A leucine near the end of a helix was the most distinctive residue of this site on the DUF3368 domain-containing protein, with side chains from the starting nanobody's framework and all three CDRs gathered around it. The structures and binding effects described here came from computation, and none was measured.

Target: MPVVSDSTPLIHLAKIDRLELLREFFGEIIIPEAVYRECVLEGGNSEDALAIKNAKWIKVEKISDEKLKRALMLELDEGESEAIVLAIERNAELILIDDYDGREVARALGLKVVGTIGILLKAKLLGKIKSLREELERLKATGFWLSEEFYERILKETGEL

Starting nanobody: QVQLQESGGGLVQAGGSLRLSCAASGTTLSSRDQGWYRQAPGKEREFVATILPNGKTNYADSVKGRFTISRDNAKNTVYLQMNSLKPEDTAVYYCAVIKILDDLQPYWGQGTQVTVSS

Computed backbone of the complex, before any changes:
């Protein structure tokens, strides 16, 4: 069963040099054309865009259901909409997505959801990263918003608080 | 829902061995990642070992070659064989089932004390 990703988890993990965690956990992942465009084509020569472009284990696939895409775009951006459509069409085991509205829509459609924070938490618990605190600080430095309440809770759950 | 019960802890002399068990109910361990973690007084909880559904394992550097994680799918139980124990291994040992969907919450056991005397 494939794993589908929206743009935000790819971009943020790439910016903190943790994109390879996705390969380690899931092997190959798939993304729709809109996500590739956002991550790679619109990112130019940035280090994160190049890392995503060069990741041979990230496959780009087309969606078929343009009507569902247009319906989802009433609430969601194009990347999120295509990621959800692709996840449905491929019977994805989960979708990687961070935006609150996108996560809620994905759940309502029966998809299993994981975000960037969930990937870092899994990495900590599997011993792939030494300090979740340090990774969360690096993530915040990329502009990823994280409430202090949630930050403290996940550090407590992993024994770092 | 998910419940984890550790056992097998106790007092042992340095150089000795112990085998910890973690019996699970409310989940099937063969389809989940499991891990062992430990916490000494006044210290943060630290990673010890993990096992994936496909059987792949990972260990903290401090225990490599001395500790072995394993799983018995028929008994729905994960184990930690601890050999060549050192006083530095003294801690409460916890098992966990790693489930990160939607909730970002692993399931933890209550822990079992391991004390290694010099």
């Amino acid at each position: 069963m494939p794993v589908v990703s929206d743009s935000t988890p790819l971009i943020h993990l790439a910016k903190i040099d943790r994109l390879e965690l996705l390969r380690e956990f899931f092997g190959e992942i798939i993304i729709p054309e809109a996500v590739y465009r956002e991550c790679v084509l619109e990112g130019g020569n940035s280090e994160d865009a190049l890392a995503i472009k060069n990741a041979k284990w990230i496959k780009v696939e087309k969606i078929s259901d343009e009507k569902l895409k247009r319906a989802l775009m009433l609430e969601l951006d194009e990347g999120e909409s295509e990621a959800i459509v692709l996840a449905i069409e491929r019977n994805a085991e989960l979708i990687l997505i961070d935006d609150y509205d996108g996560r809620e829509v994905a759940r309502a459609l029966g998809l299993k959801v994981v975000g960037t924070i969930g990937i870092l938490l899994k990495a900590k618990l599997l011993g792939k990263i030494k300090s979740l605190r340090e990774e969360l600080e690096r993530l915040k430095a990329t502009g990823f918003w994280l409430s202090e309440e949630f930050y403290e809770r996940i550090l407590k759950e992993t024994g770092e608080l | 829902q998910v419940q984890l019960q550790e056992s097998g802890g106790g007092l042992v002399q340095a150089g000795g061995s112990l085998r910890l068990s973690c019996a699970a109910s409310g989940t099937t361990l063969s389809s989940r990642d499991q891990g062992w973690y430990r916490q000494a007084p006044g210290k943060e909880r630290e990673f010890v070992a993990t096992i994936l559904p496909n059987g792949k394992t990972n260990y903290a550097d401090s225990v490599k070659g001395r500790f072995t994680i394993s799983r018995d799918n028929a008994k729905n139980t994960v184990y930690l064989q601890m050999n060549s124990l050192k006083p530095e291994d003294t801690a409460v040992y916890y098992c966990a089932v790693i489930k990160i969907l939607d909730d970002l919450q692993p399931y933890w056991g209550q822990g079992t004390q391991v004390t290694v005397s010099s």

Numbering ran sequentially along each chain, without an antibody scheme. That leucine was the target's Leu126, next to Leu125, while the binder's CDR3 reached across to the target's Arg107 and the loop from Lys112 to Val114. Each mutant was built on the working design, meaning the best one so far, and compared with it.

The first mutant was N58D in CDR2, where Asn58 had hydrogen-bonded to the backbone of the target's Leu126. Against the working design, it was predicted to bind more weakly. No reliable bound arrangement emerged. Aspartate cannot donate a hydrogen bond as an amide can, which may have cost it that contact.

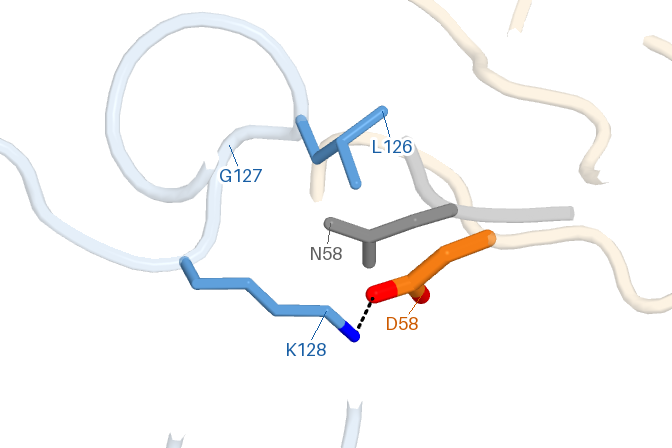
N58D near the target's Leu126, Gly127 and Lys128, with the old side chain gray, the new one orange and target residues blue. In every panel, a dashed line is a polar contact in that particular model; a bond that most other predictions lack is treated as absent in the text.

L52F and I100A came together, replacing a leucine that had rested on the target's Leu126 and an isoleucine that had touched its Val114 and Lys122. Carrying both, the nanobody was expected to be a much weaker binder. Its placement was uncertain, so crowding by the ring could not be distinguished from lost packing at the alanine.

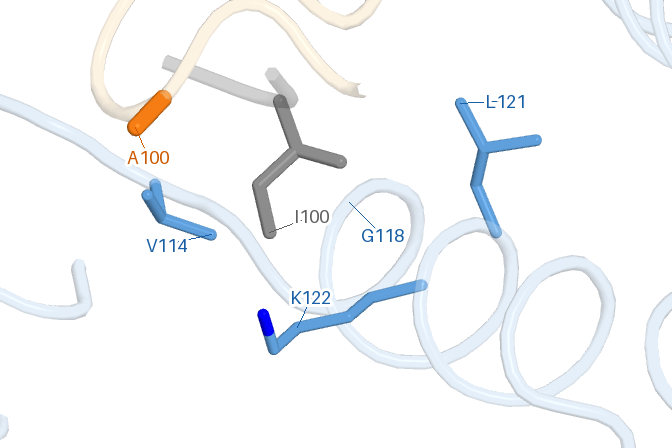
I100A, overlaid on the earlier design's pose, with the target's Val114, Gly118, Leu121 and Lys122.

D102G and L104T both fell in CDR3. Asp102 had made a salt bridge to the target's Arg107 and a backbone hydrogen bond to its Val113, while Leu104 had lain against the target's Gly118 and Leu121. The computed call was a loss, with no dependable pose. Removing one side chain and putting a polar one on a hydrophobic patch could each have contributed.

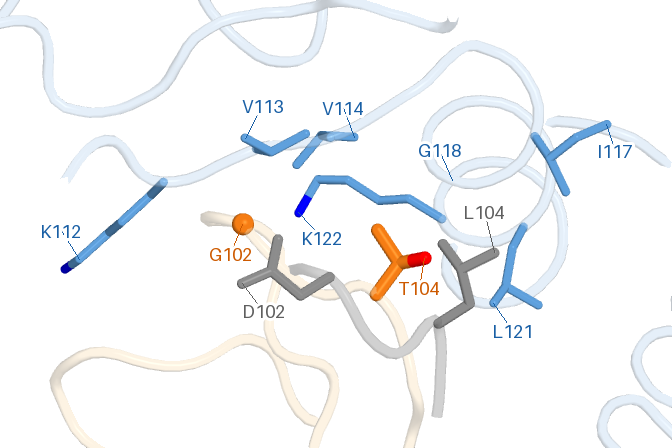
D102G and L104T, overlaid on the earlier design's pose, with the target's Val113, Val114, Gly118 and Leu121.

D102W with L104N changed the same residues, which had faced the target's Arg107 and its Gly118/Leu121 patch. This pair was predicted to impair binding severely. The pose was again unresolved. Tryptophan may have been too bulky, or asparagine too polar for the patch.

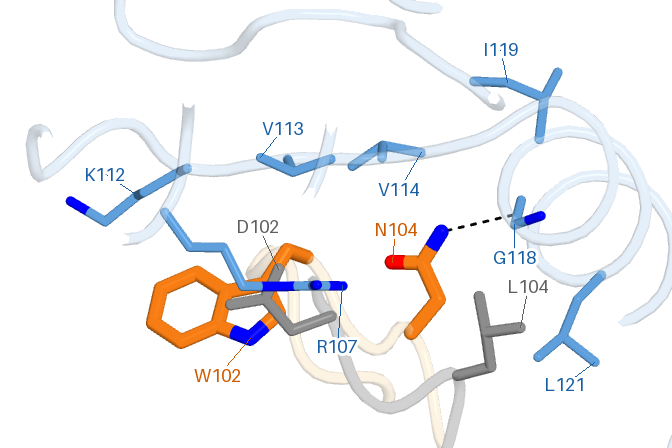
D102W and L104N among the target's Arg107, Val113, Gly118 and Leu121.

T50Q altered a CDR2 threonine that had sat against the target's Leu126. This mutant was modelled as binding far more weakly than the working design and could not be placed with confidence. A long, polar glutamine plausibly fitted poorly where a compact side chain had met the leucine.

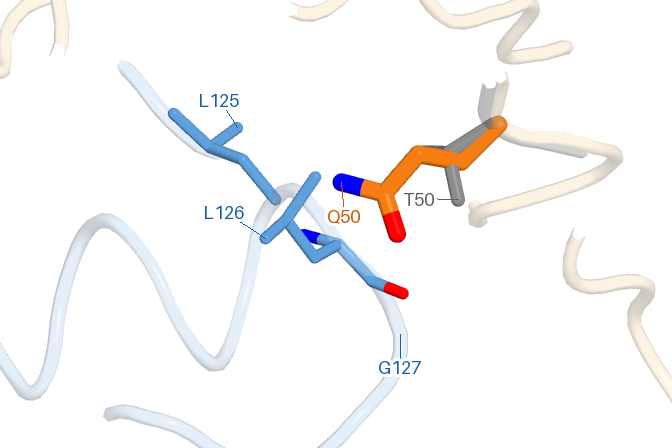
T50Q, overlaid on the earlier design's pose, beside the target's Leu125, Leu126 and Gly127.

P106F replaced the CDR3 proline that had contacted the target's Leu125. With it, the nanobody was expected to be a weaker binder. There was no trustworthy pose to inspect, but phenylalanine both adds bulk and removes proline's backbone restraint, and either could have disturbed the loop.

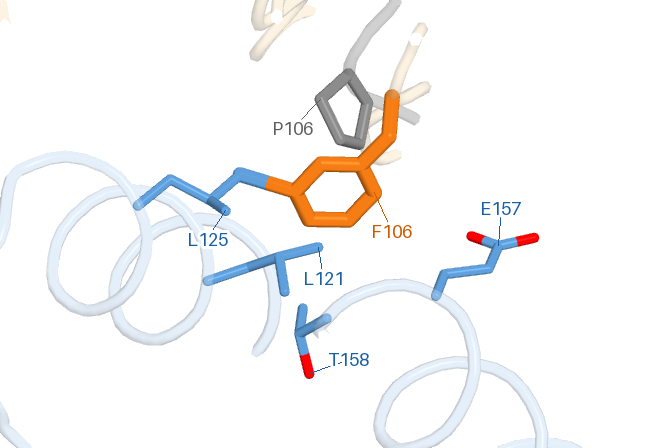
P106F near the target's Leu121, Leu125, Glu157 and Thr158.

I98V and D102E shortened an isoleucine that had touched the target's Leu125 and Leu126, and lengthened the aspartate paired with its Arg107. The predicted result was a large loss, and the binding mode was unclear. Thinner packing or a displaced carboxylate might have been responsible, conservative though both mutations looked.

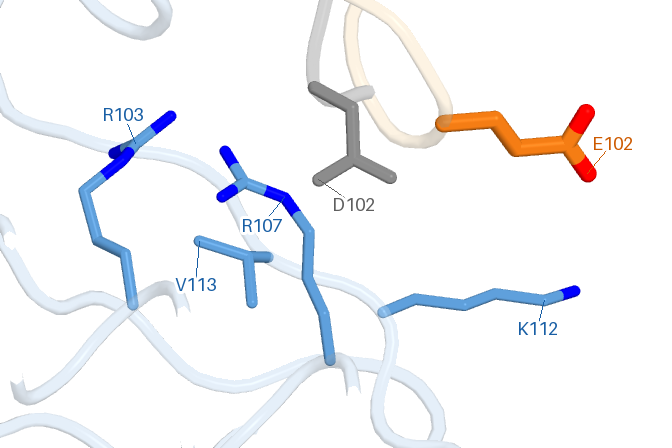
D102E, overlaid on the earlier design's pose, with the target's Arg103, Arg107, Lys112 and Val113.

D102N was tried alone, swapping the acid that had bridged to the target's Arg107 for an amide. It was predicted to improve binding greatly and became the working design. Asn102 hydrogen-bonded to Arg107 and lay against it, giving up the salt bridge and the backbone bond to the target's Val113. The binder's Asp103 gained contact with the target's Val114, and its Ile100 moved from the target's Lys122 to Lys112. Perhaps a neutral residue of similar size let CDR3 settle more comfortably, at a lower cost in shed water.

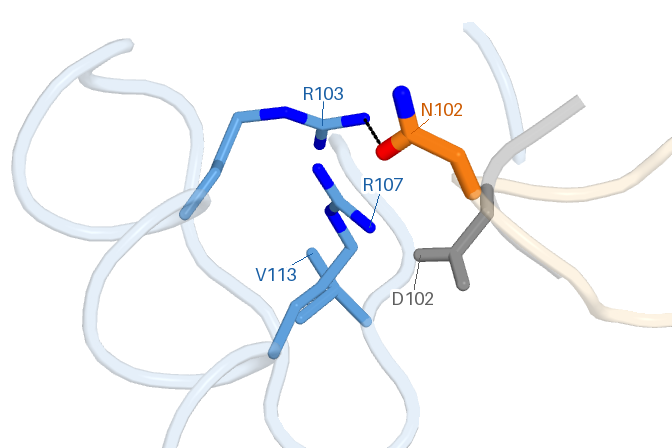
D102N with the target's Arg103, Arg107 and Val113.

D103G and L104V followed. The binder's Asp103 had formed a salt bridge with the target's Arg103, hydrogen-bonded to the backbones of Val113 and Gly115, and touched Val114. Leu104 was by then against the target's Leu121 and Lys122. The mutant was computed to bind more tightly than the working design, and both mutations were carried forward. Gly103 kept only the Val113 backbone bond, but Val104 nestled among the target's Val114, Gly118, Leu121 and Lys122. The binder's Leu101 also bonded to the Val113 backbone, although Ile100 lost its contacts. Smaller residues may have let the loop lie closer, with neither separately credited.

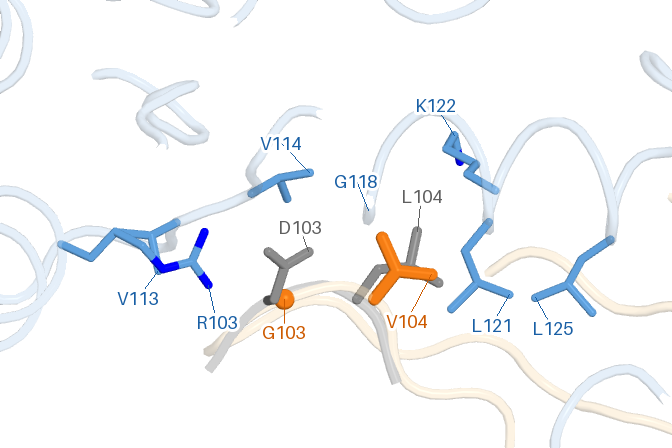
L104V and D103G with the target's Arg103, Val113, Val114, Gly118, Leu121 and Lys122.

N58R and I98V changed the asparagine bonded to the target's Leu126 backbone and the isoleucine resting on its Leu125. Carrying these, the nanobody was predicted to be a far weaker binder. Arg58 reached the backbones of Leu126 and Gly127 but brought positive charge close to the target's Lys128, while Val98 only grazed Leu125. The binder's Leu52 also came off Leu126. Repulsion and looser packing were both plausible causes.

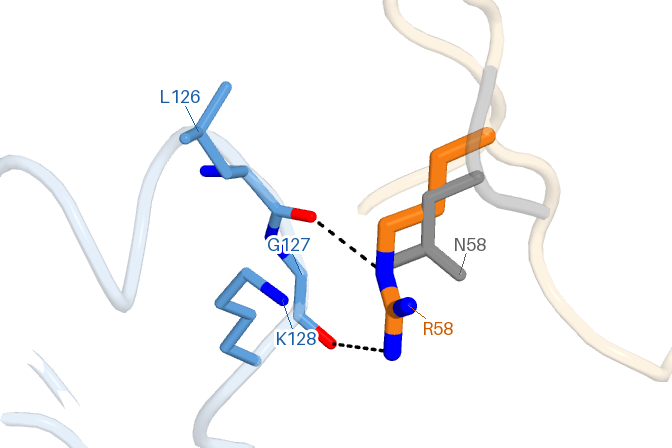
N58R beside the target's Leu126, Gly127 and Lys128.

N58M replaced that same hydrogen-bonding asparagine by itself. The modelled call was a large loss. Met58 leaned on the target's Lys128 and made no bond to the Leu126 backbone. Taken with aspartate and arginine, this suggested that the position suited a short, neutral hydrogen-bond donor.

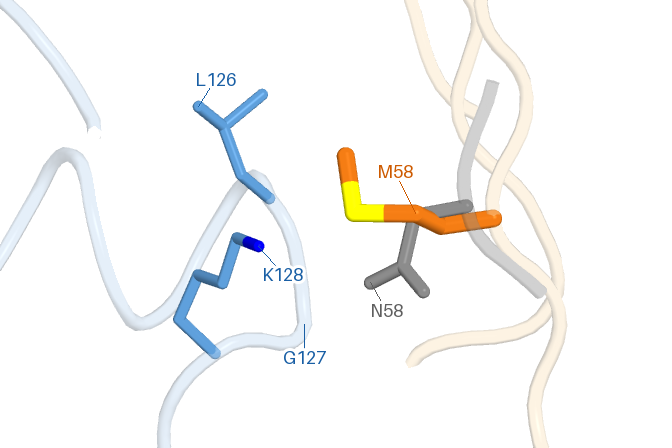
N58M beside the target's Leu126, Gly127 and Lys128.

L101A and V104L trimmed a residue whose backbone had bonded to the target's Val113 and enlarged the valine seated between its Val114 and Leu121. The pair was predicted to impair binding. Ala101 kept the backbone bond, and Leu104 touched the target's Gly118, Leu121 and Lys122 but missed Val114. That hinted at a better fit for valine, although the alanine and contact shifts elsewhere could also have mattered.

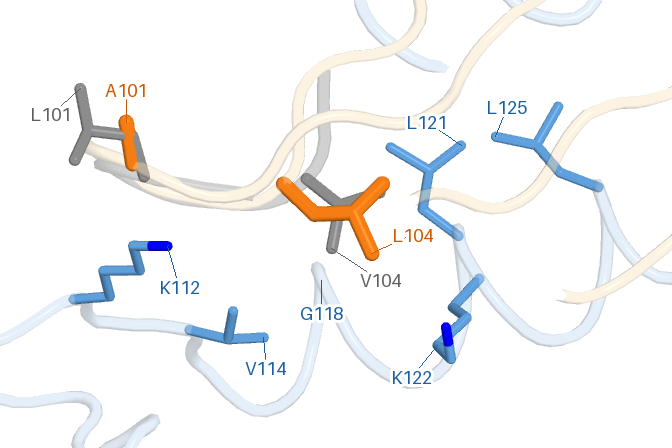
V104L and L101A with the target's Lys112, Val114, Gly118, Leu121 and Lys122.

L52T shrank a CDR2 leucine that had touched the target's Leu126. Mutant and working design were expected to bind about equally, and Leu52 was retained. Thr52 made no lasting contact with the target, so the leucine's contribution had probably been modest.

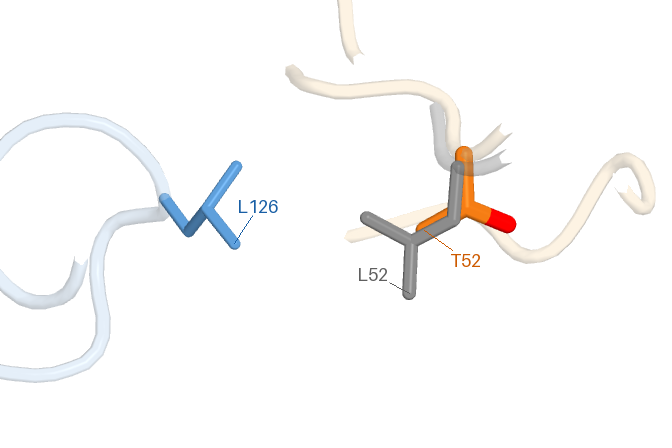
L52T next to the target's Leu126.

K99I and L101G changed a lysine with no persistent target contact and the leucine whose backbone had bonded to the target's Val113. With both, the nanobody was predicted to be a stronger binder, and it became the working design. Ile99 still made no lasting contact, and Gly101 kept the same bond, so the contacts did not explain the gain. Loop shape, or less positive charge near a basic surface, might have played a part.

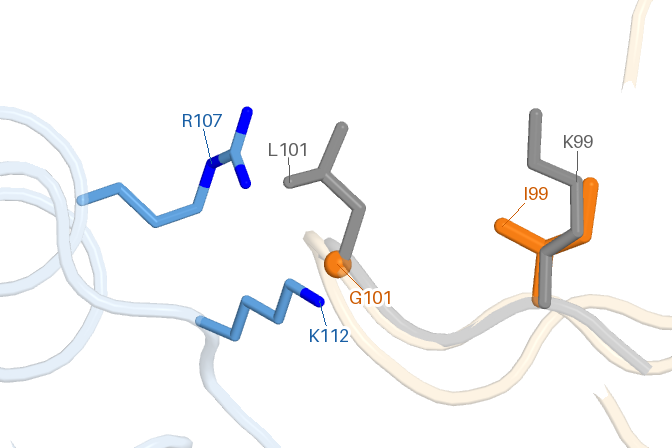
L101G and K99I with the target's Arg107 and Lys112.

G101L and G103D restored side chains to the glycines that had bonded to the target's Val113 backbone. The computed call was essentially no change, and the glycines stayed. Both backbone bonds survived. Leu101 touched the target's Lys112, and Asp103 regained its contacts with the target's Arg103, Val114 and Gly115. These additions brought no net benefit, suggesting that the backbone pairing mattered more than the side chains.

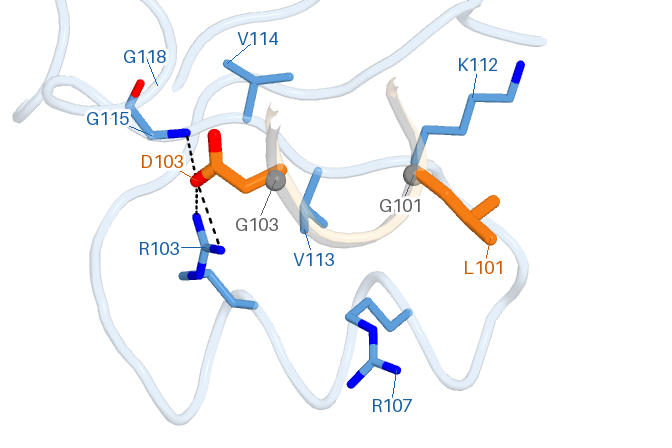
G103D and G101L with the target's Arg103, Lys112, Val113, Val114 and Gly115.

The best design overall carried K99I, L101G, D102N, D103G and L104V, all in CDR3. It was predicted to bind far better than the starting nanobody, with a confidently modelled interface.

Final nanobody: QVQLQESGGGLVQAGGSLRLSCAASGTTLSSRDQGWYRQAPGKEREFVATILPNGKTNYADSVKGRFTISRDNAKNTVYLQMNSLKPEDTAVYYCAVIIIGNGVQPYWGQGTQVTVSS

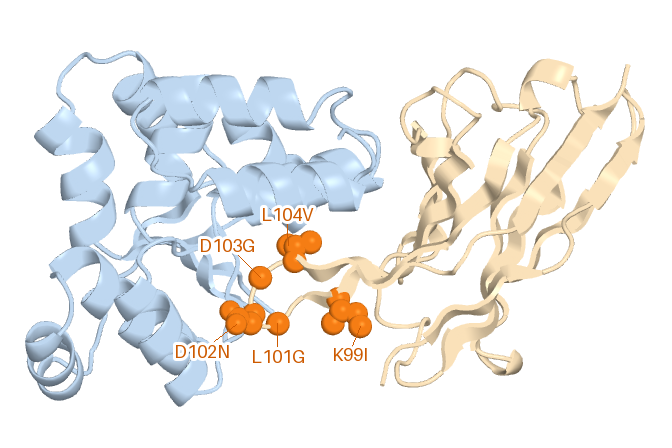
The whole final complex, with the target pale blue, the binder pale orange and side chains that differ from the start as orange spheres.

The predictions favored close cover of the target's Leu125 and Leu126, supplied by the binder's Tyr37, Phe47, Thr50, Ile98, Pro106 and Trp108, with Asn58 bonding to the Leu126 backbone. Leu52 could give way to threonine. The binder's Asp33 salt bridge to the target's Lys122 and its Arg45 backbone bond to Gly159 persisted, but were never tested.

In CDR3, they favored backbone pairing from positions 101 and 103 to the target's Val113, a neutral asparagine at 102 against its Arg107, and a compact hydrophobic valine at 104. They disfavored charged or long side chains at 58, glutamine at 50 and phenylalanine at 106. Polar residues at 104 and valine at 98 also looked worth avoiding, though each was tried only alongside another mutation. A salt bridge to the target's arginines was no guarantee of tighter predicted binding.